# Interface edits in a nanobody directed at a bacterial TIR domain

The site on this TIR domain-containing protein from Bacteroidota poses a mixed chemical problem. A binder must accommodate a strand with exposed backbone groups, aromatic and aliphatic side chains, and nearby charges of both signs, while compensating for the water it displaces.

Target sequence: MPYLYDVFISYKRGRINEQWLNEIFLPFFENYLDNELPHKPRIFLDTSGLTPGVDFSNELFRSLIYSKCMLSIWSPPYFRRSEWCVKEFLTMQYKQEIHKLGASTVPRTLIWPIVYRDIDPLPDLVKNINYLDYSDYNVVGEAFFKSEKSLKFQEKLQEDICSIVDIINNVPEMHPDFETPEGQANTLKELVTYFETRVGQAGDSIQKPISW

Starting nanobody (VHH) sequence: DVQLVESGGGLVQPGGSLRLSCAASGRTDSIGTMGWFRQAPGKAREFVVAINWNGYINDAVSLEGRFTISRDNAKNTVYLQINSLRPEDTAVYYCASSRIYYRGGPLRPSDFDYWGQGTLVTVSS

This is the structural model for those sequences.
């Protein structure tokens, strides 16, 4: 099975400035990624978690497994108040483990995490994860583009993009467990247990029981 | 840049049907999602429906299945089929495109990068 997307975007919608994401971060991110990839970058975002009563579904699971990596945009409610974001994050972390990535012997990961606004304290789930700090650049408007911060943001992103390009260019072939409906169904069952064993590490809002 | 041109608007009777088209040109290889919004007089722009280039659909809440989106990727065109037209469907209908492949719930105007000029649909009372 070929991958459908280069990057799955995961963020808590409504808790980061949508103008910043759409008018500042993504245009530069896509442009720098396009300069480094042999094809137009395919960037995906799922908004199902904003609809009341929508459950974690086979469609969301398939979208995550068909994505080469995740851009995980952290803000204080990302881990504490978004079961959807935590499920997205943990799904990619599980996928990372299935591919035997992120260990000391193979340090490459499938998650490219940035901090939009500081989280203090970081939950146990991510306290040992290296992240890229963009909290100094979360302003918007015409004045930003003329500012020294805009130049520093562009320089930082241009340097940081190399690591996500490395992830995308070196993503493993689709794991056999993901290639059949039976394998996907079995994987989704294992994923439920995976979520349950990590719920305490994400924070209090994730500790509430949910139906899978 | 992407340019979008809507067509197919006009005056229709209640209970009738209408098919709107939106043709994209320019940097069409950068399109991830195309969709439709509408704006009735004196109201805010409202999301109708969108489709990403892999076929996933973002539906507006409570359109009762009267609005169907389809696409022709070879022509870089999306269509909006509107059935069982009602006077409250009277609005300017806008086509929009985004570089992002969206799926899931409703989208906002801020989720889209490029916009057409709109096409007026009038449902007579």
């Amino acid at each position: 099975m070929p991958y459908l997307y280069d990057v799955f975007i995961s963020y808590k919608r409504g808790r980061i400035n949508e103008q910043w994401l759409n008018e500042i971060f993504l245009p530069f991110f896509e442009n720098y990624l396009d300069n480094e990839l042999p094809h137009k970058p395919r960037i995906f975002l799922d908004t199902s978690g904003l609809t009341p009563g929508v459950d974690f579904s086979n469609e969301l699971f398939r979208s995550l497994i068909y994505s080469k990596c995740m851009l995980s945009i952290w803000s204080p409610p990302y881990f504490r108040r978004s079961e959807w974001c935590v499920k997205e994050f943990l799904t990619m972390q599980y996928k990372q483990e299935i591919h035997k990535l992120g260990a000391s012997t193979v340090p490459r990961t499938l998650i490219w995490p940035i901090v939009y606004r500081d989280i203090d304290p970081l939950p146990d789930l991510v306290k040992n994860i290296n992240y890229l700090d963009y909290s100094d650049y979360n302003v918007v408007g015409e004045a930003f583009f003329k500012s020294e911060k805009s130049l520093k943001f562009q320089e930082k992103l241009q340097e940081d993009i190399c690591s996500i390009v490395d992830i995308i260019n070196n993503v493993p072939e689709m794991h056999p467990d993901f290639e059949t409906p039976e394998g996907q169904a079995n994987t989704l069952k294992e994923l439920v247990t995976y979520f349950e064993t990590r719920v305490g590490q994400a924070g209090d809002s994730i500790q509430k029981p949910i139906s899978w | 840049d992407v340019q979008l041109v809507e067509s197919g608007g006009g005056l229709v009777q209640p209970g009738g049907s209408l098919r709107l088209s939106c043709a994209a040109s320019g940097r069409t290889d950068s399109i991830g999602t195309m969709g439709w919004f509408r704006q009735a007089p004196g109201k805010a722009r409202e999301f109708v429906v969108a489709i990403n280039w892999n076929g996933y659909i973002n539906d507006a809440v409570s359109l009762e299945g009267r609005f169907t989106i389809s696409r022709d990727n070879a022509k870089n065109t999306v269509y909006l089929q509107i059935n069982s037209l009602r006077p409250e469907d009277t609005a300017v209908y806008y086509c929009a495109s985004s570089r992002i492949y969206y799926r899931g719930g409703p989208l906002r105007p801020s989720d889209f990068d490029y916009w057409g000029q709109g096409t007026l649909v009038t449902v007579s009372s």

None of these binders has been made or assayed, and all structures and binding effects are predictions. Numbering is sequential along each chain and follows no antibody scheme. Each mutant is built on and compared with the template, meaning the best design so far.

In the starting model, the binder's CDR3 runs along the target strand, with Tyr101 and Arg103 forming backbone hydrogen bonds to target Ile43, Leu45 and Thr47. CDR2 reaches target Tyr5, and CDR1 lies against target Lys40.

Mutant 1. After Y56M + R99H + I100R, the modelled interface is plausibly more stable. Binder His99 hydrogen-bonds to target Glu30, and the salt bridge to that glutamate passes from binder position 99 to the new Arg100. This arginine keeps the isoleucine's packing against target Leu26, Ile43 and Leu45 and adds a hydrogen bond to Asn22, so both its aliphatic stem and its charged tip find partners. Binder Met56 grazes target Glu59 and Ser63, whereas the tyrosine brushed Tyr5. No edit can be credited alone, and all three enter the template.

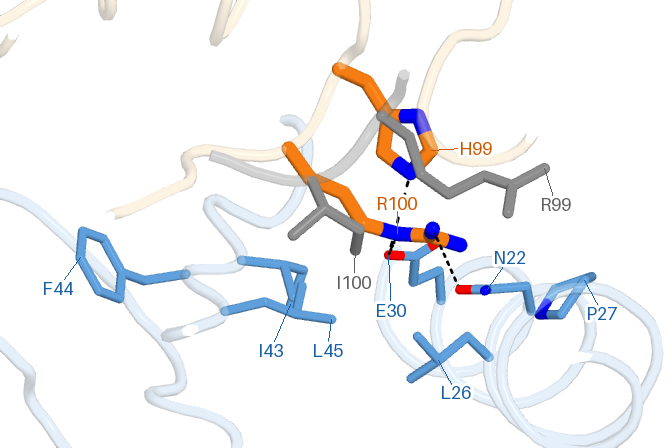
Binder edits I100R + R99H near target Asn22, Leu26, Glu30, Ile43 and Leu45, with old side chains gray, new ones orange and target residues blue. Only one of the repeated predictions is pictured each time, with dashes for its possible hydrogen bonds; some don't hold up in repeat predictions, and the text doesn't count them.

Mutant 2. Relative to the template, R100N is predicted to weaken the association greatly. No reliable binding pose emerges. Asparagine is short and neutral, so it cannot form the salt bridge with target Glu30 and probably cannot cover Leu26, Ile43 and Leu45 while reaching Asn22. The template keeps Arg100.

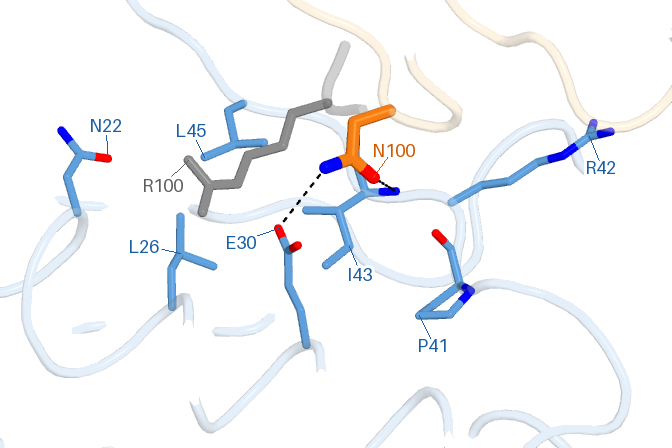
Binder edit R100N with target Asn22, Leu26, Glu30, Ile43 and Leu45.

Mutant 3. With Y101M, the binder likely ranks far below the template in predicted affinity. Methionine preserves the backbone bonds and the packing against target Tyr5 and Phe44, but loses Arg42. Binder Arg100 and Tyr102 also lose packing against target Leu45 and Thr47, respectively, despite new contacts elsewhere. A flexible chain may support this stretch of CDR3 less well than a flat ring. Tyr101 stays in the template.

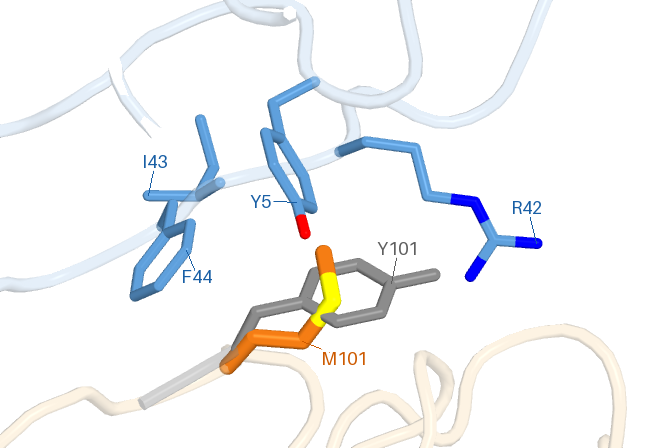
Binder edit Y101M with target Tyr5, Arg42, Ile43 and Phe44.

Mutant 4. The computed interface after S30W + Y101F + D111L is plausibly less stable. Binder Phe101 reproduces the tyrosine's contacts, and Trp30 rests on target Lys40 as serine did. Binder Leu111 has no persistent partner, whereas the aspartate lightly touched target Arg13 and Asn22. Binder Arg100 loses its packing against target Leu45, while binder Arg103 gains contact with target Asp46. The cost could lie in the missing hydroxyl, the added bulk or the lost charge, and the contacts do not settle which. None of the edits is kept.

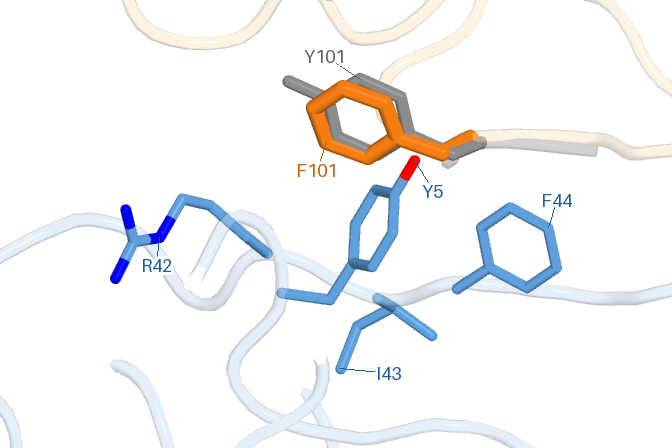
Binder edit Y101F with target Tyr5, Arg42, Ile43 and Phe44.

Mutant 5. Compared with the template, S30A + Y102I + R103V is expected to weaken the association. Binder Ala30 still meets target Lys40, while Ile102 retains target Leu45 but no longer covers Thr47. Binder Val103 keeps the backbone bonds and contact with target Phe44, trades Leu60 for Asp46, and loses the arginine's hydrogen bonds to Ser48 and Ser57. Reduced coverage by the two shorter, branched side chains may contribute, but their effects are not separated. The template is unchanged.

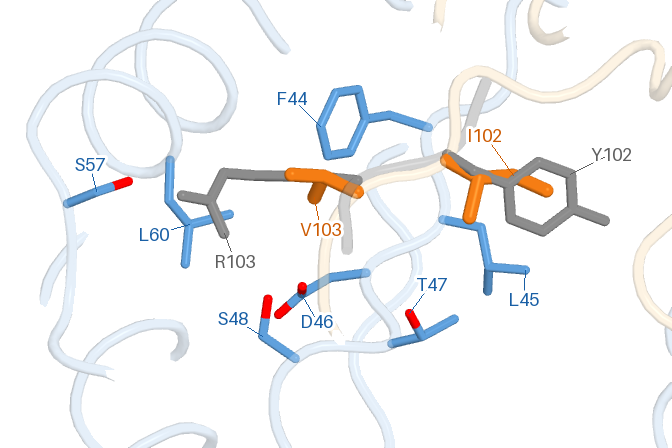
Binder edits Y102I + R103V with target Phe44, Leu45, Asp46, Thr47, Ser48, Ser57 and Leu60.

Mutant 6. With R103G, the design likely ranks above the template in predicted binding. Glycine gives up the arginine's contacts with target Phe44, Leu60, Ser48 and Ser57, yet its backbone still hydrogen-bonds to Leu45 and Thr47. Binder Met56 now settles against target Phe44, and binder Asp111 forms a salt bridge with target Arg13. Removing the side chain may relieve crowding or permit a backbone shape that arginine and valine disfavor. Gly103 joins the template.

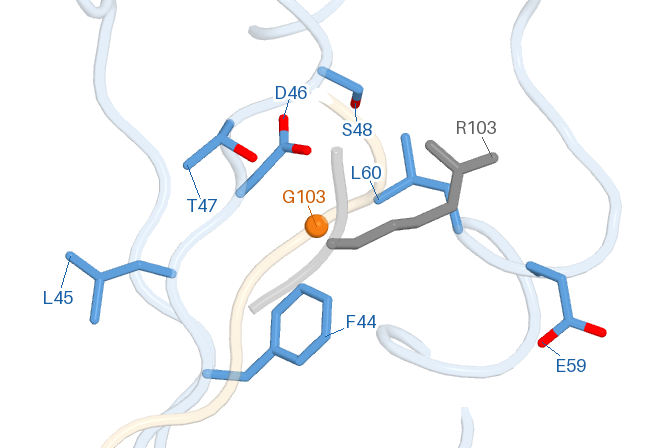
Binder edit R103G with target Phe44, Leu45, Thr47, Ser48 and Leu60.

Mutant 7. After S30N + N54W, the predicted interface is plausibly much more stable. Binder Asn30 maintains the contact with target Lys40. Binder Trp54 replaces a hydrogen bond to target Tyr5 with packing against both Leu4 and Tyr5, a surface well suited to a broad indole ring. Binder Asn52 takes over hydrogen bonding to that tyrosine, and binder Asn58 gains a bond to target Thr47. The new contacts cluster in CDR2, although neither edit is tested alone. Both are carried forward.

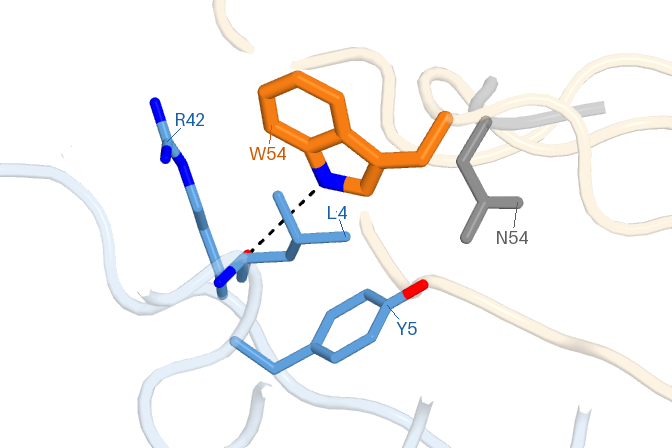
Binder edit N54W with target Leu4, Tyr5 and Arg42.

Mutant 8. Against the template, Y101S + G105R + L107F greatly weakens the predicted association. The complex cannot be placed with confidence. In the template, Tyr101 covers target Tyr5, Arg42, Ile43 and Phe44, while binder Gly105 and Leu107 both meet target Thr47. Serine presumably leaves the first surface bare, and the two larger residues may crowd the second. All three edits are dropped.

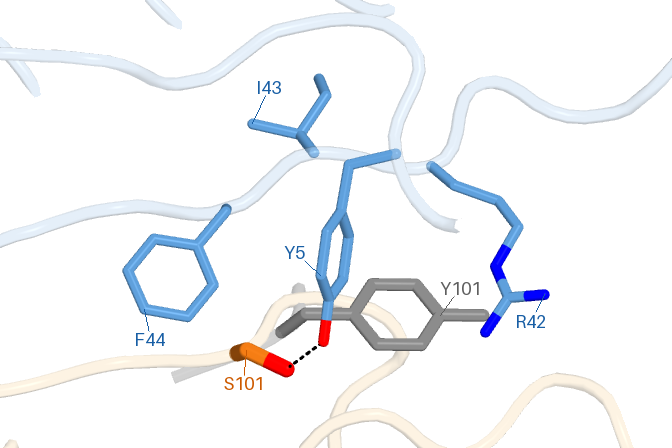
Binder edit Y101S with target Tyr5, Arg42, Ile43 and Phe44.

Mutant 9. With M56P, the nanobody is expected to rank far below the template as a binder. Methionine lay against target Phe44 and Glu59, whereas proline touches Leu4 instead. Binder Asn52 and Trp54 lose their hydrogen bond and packing with target Tyr5, and binder Asn58 loses its bond to target Thr47. Proline's constrained backbone probably reshapes CDR2, spreading the effect to its neighbors. The template retains Met56.

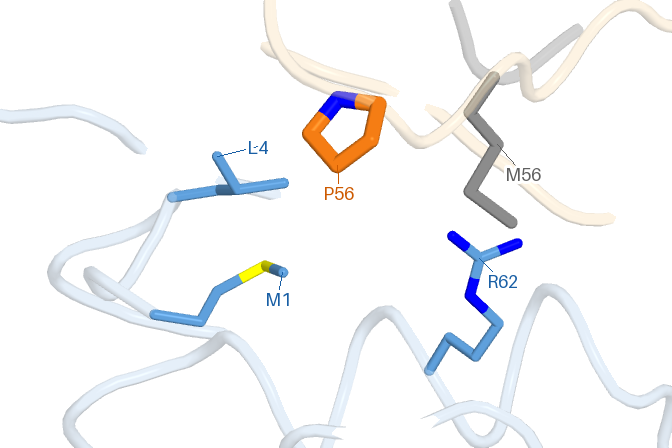
Binder edit M56P with target Met1, Leu4 and Arg62, the old binder being laid onto the new pose.

Mutant 10. The modelled interface after Y101R + P106L is plausibly far less stable. There is no dependable pose from which to read new contacts. Arginine would replace the ring with a positive charge near target Arg42. Binder Pro106 only skims target Arg13 and Thr47, but may help hold CDR3 in shape. Neither edit is retained.

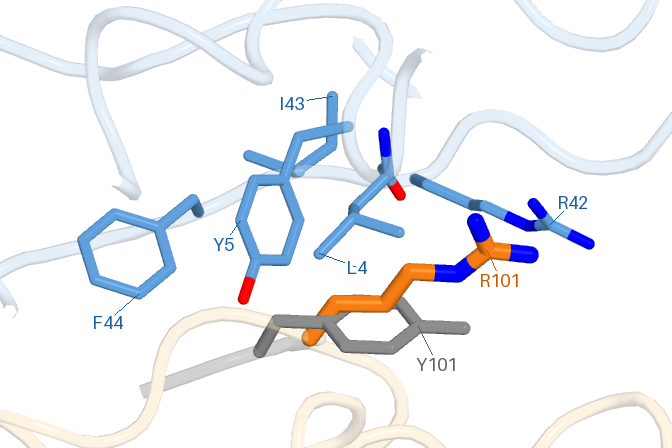
Binder edit Y101R, laid onto the earlier design's pose, with target Leu4, Tyr5, Arg42, Ile43 and Phe44.

Mutant 11. Relative to the template, G105K is computed to weaken the association sharply. The backbone hydrogen bond at this position moves from target Thr47 to Thr51, and binder Asn58 also loses its bond to target Thr47. This shift suggests that the loop relies on glycine's small size or flexibility to approach the threonine. The template keeps Gly105.

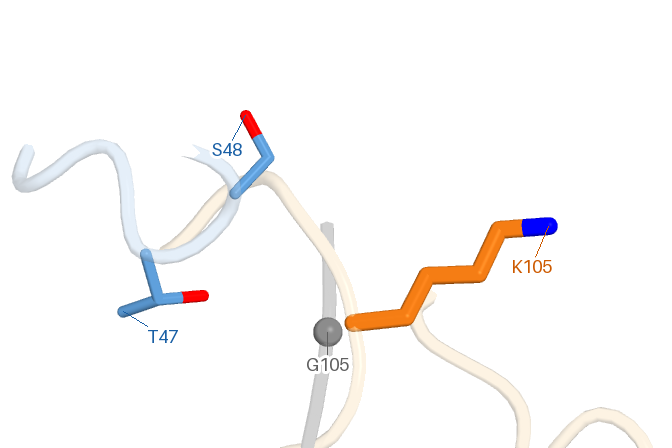
Binder edit G105K with target Thr47 and Ser48.

Mutant 12. With R100K + Y101G + Y102E, predicted binding likely falls far below that of the template. No trustworthy pose is found. Lysine keeps the charge but lacks the guanidinium group suited to linking target Asn22 and Glu30. Glycine removes the ring beside target Tyr5 and Phe44, and glutamate would bring a charge against the nonpolar Leu45. Any of these could contribute, and all are discarded.

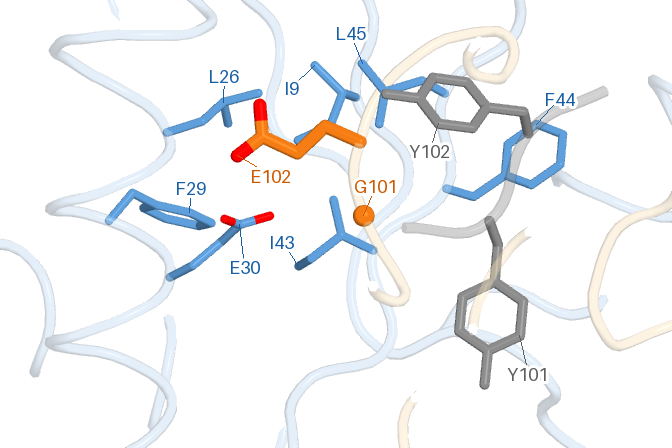
Binder edits Y101G + Y102E, laid onto the earlier design's pose, with target Leu26, Glu30, Ile43, Phe44 and Leu45.

Mutant 13. After Y101T, the computed interface is plausibly much less stable. Threonine still touches target Tyr5 and Phe44, but loses packing against Arg42 and Ile43 as well as the backbone bond to Ile43. Hydrogen bonds from binder Asn52 and Arg100 to target Tyr5 and Asn22, respectively, also disappear. Although threonine generally suits strands, it seems too small for this surface. The edit is not kept.

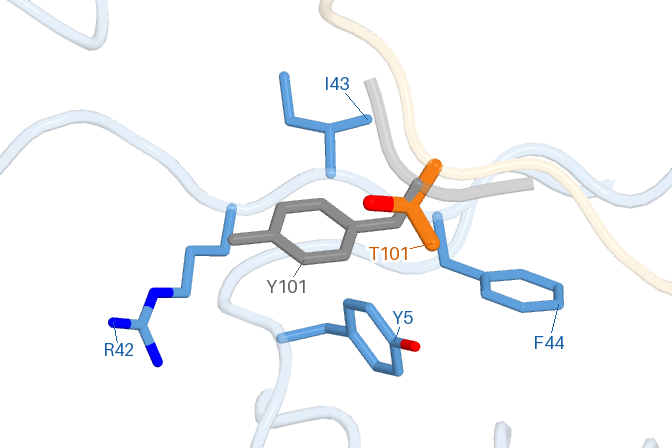
Binder edit Y101T with target Tyr5, Arg42, Ile43 and Phe44.

Mutant 14. Compared with the template, Y101R alone is predicted to weaken the association severely. As in mutant 10, no reliable pose results, so this edit suffices for a large loss even with binder Pro106 intact. Loss of the ring and repulsion from target Arg42 are both plausible causes. The template stands.

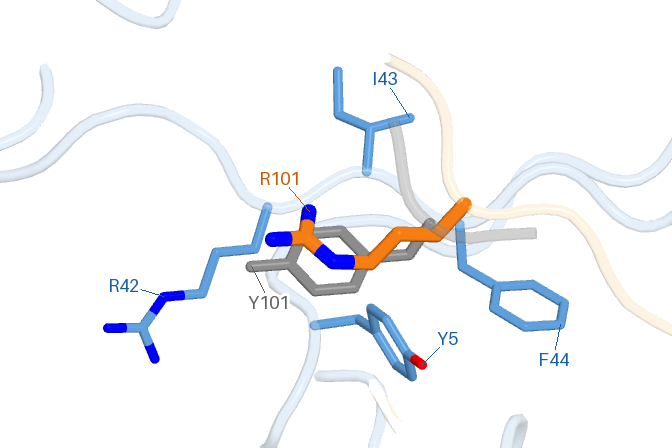
Binder edit Y101R with target Tyr5, Arg42, Ile43 and Phe44.

Mutant 15. With Y101L, the binder likely ranks far below the template in modelled affinity. Leucine contacts target Tyr5, Arg42 and Ile43, but loses Phe44 and the backbone bond to Ile43. Binder Asn30 also parts from target Lys40. Like methionine, leucine covers only part of the tyrosine's footprint, suggesting that hydrophobicity alone is insufficient. The edit is dropped.

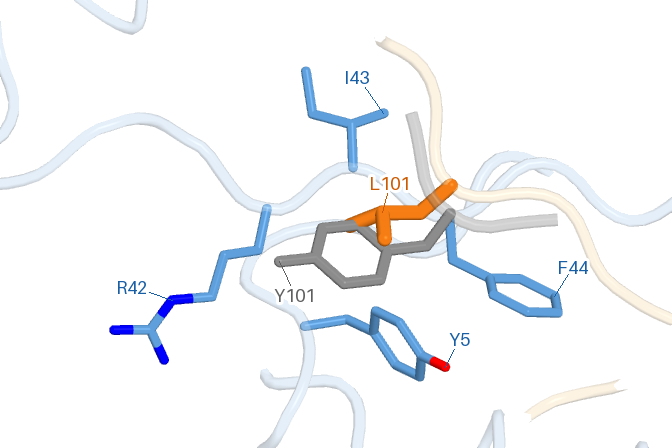
Binder edit Y101L with target Tyr5, Arg42, Ile43 and Phe44.

The best design overall is mutant 7, which carries S30N + N54W + Y56M + R99H + I100R + R103G. It is predicted to bind far better than the starting nanobody, and its interface is modelled with confidence.

Final sequence: DVQLVESGGGLVQPGGSLRLSCAASGRTDNIGTMGWFRQAPGKAREFVVAINWWGMINDAVSLEGRFTISRDNAKNTVYLQINSLRPEDTAVYYCASSHRYYGGGPLRPSDFDYWGQGTLVTVSS

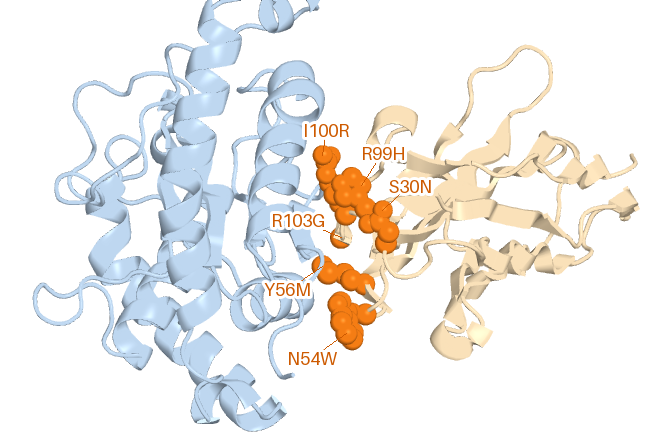
The whole final complex, with the target pale blue, the binder pale orange and side chains that differ from the start shown as orange spheres.

The predictions favor a binder whose CDR3 backbone pairs with target Ile43, Leu45 and Thr47. At binder position 101 they favor tyrosine, whose ring spans target Tyr5, Arg42 and Phe44. Phenylalanine makes similar contacts but is not assessed alone. Arginine suits binder position 100, where it lies over target Leu26 and Leu45 while reaching Asn22 and Glu30. On either side, the best design has His99 bonding to target Glu30 and Tyr102 covering target Leu45 and Thr47. Glycine is preferred at binder positions 103 and 105, where the backbone makes the contacts.

In CDR2, the favored arrangement places a large aromatic at position 54 against target Leu4 and Tyr5, and a flexible, largely nonpolar residue at 56 against target Phe44, supported by hydrogen bonds from binder Asn52 and Asn58. Within the binder, the predictions argue against small, aliphatic or charged residues at 101, a short neutral residue such as asparagine at 100, long basic side chains at 103 or 105, and proline at 56.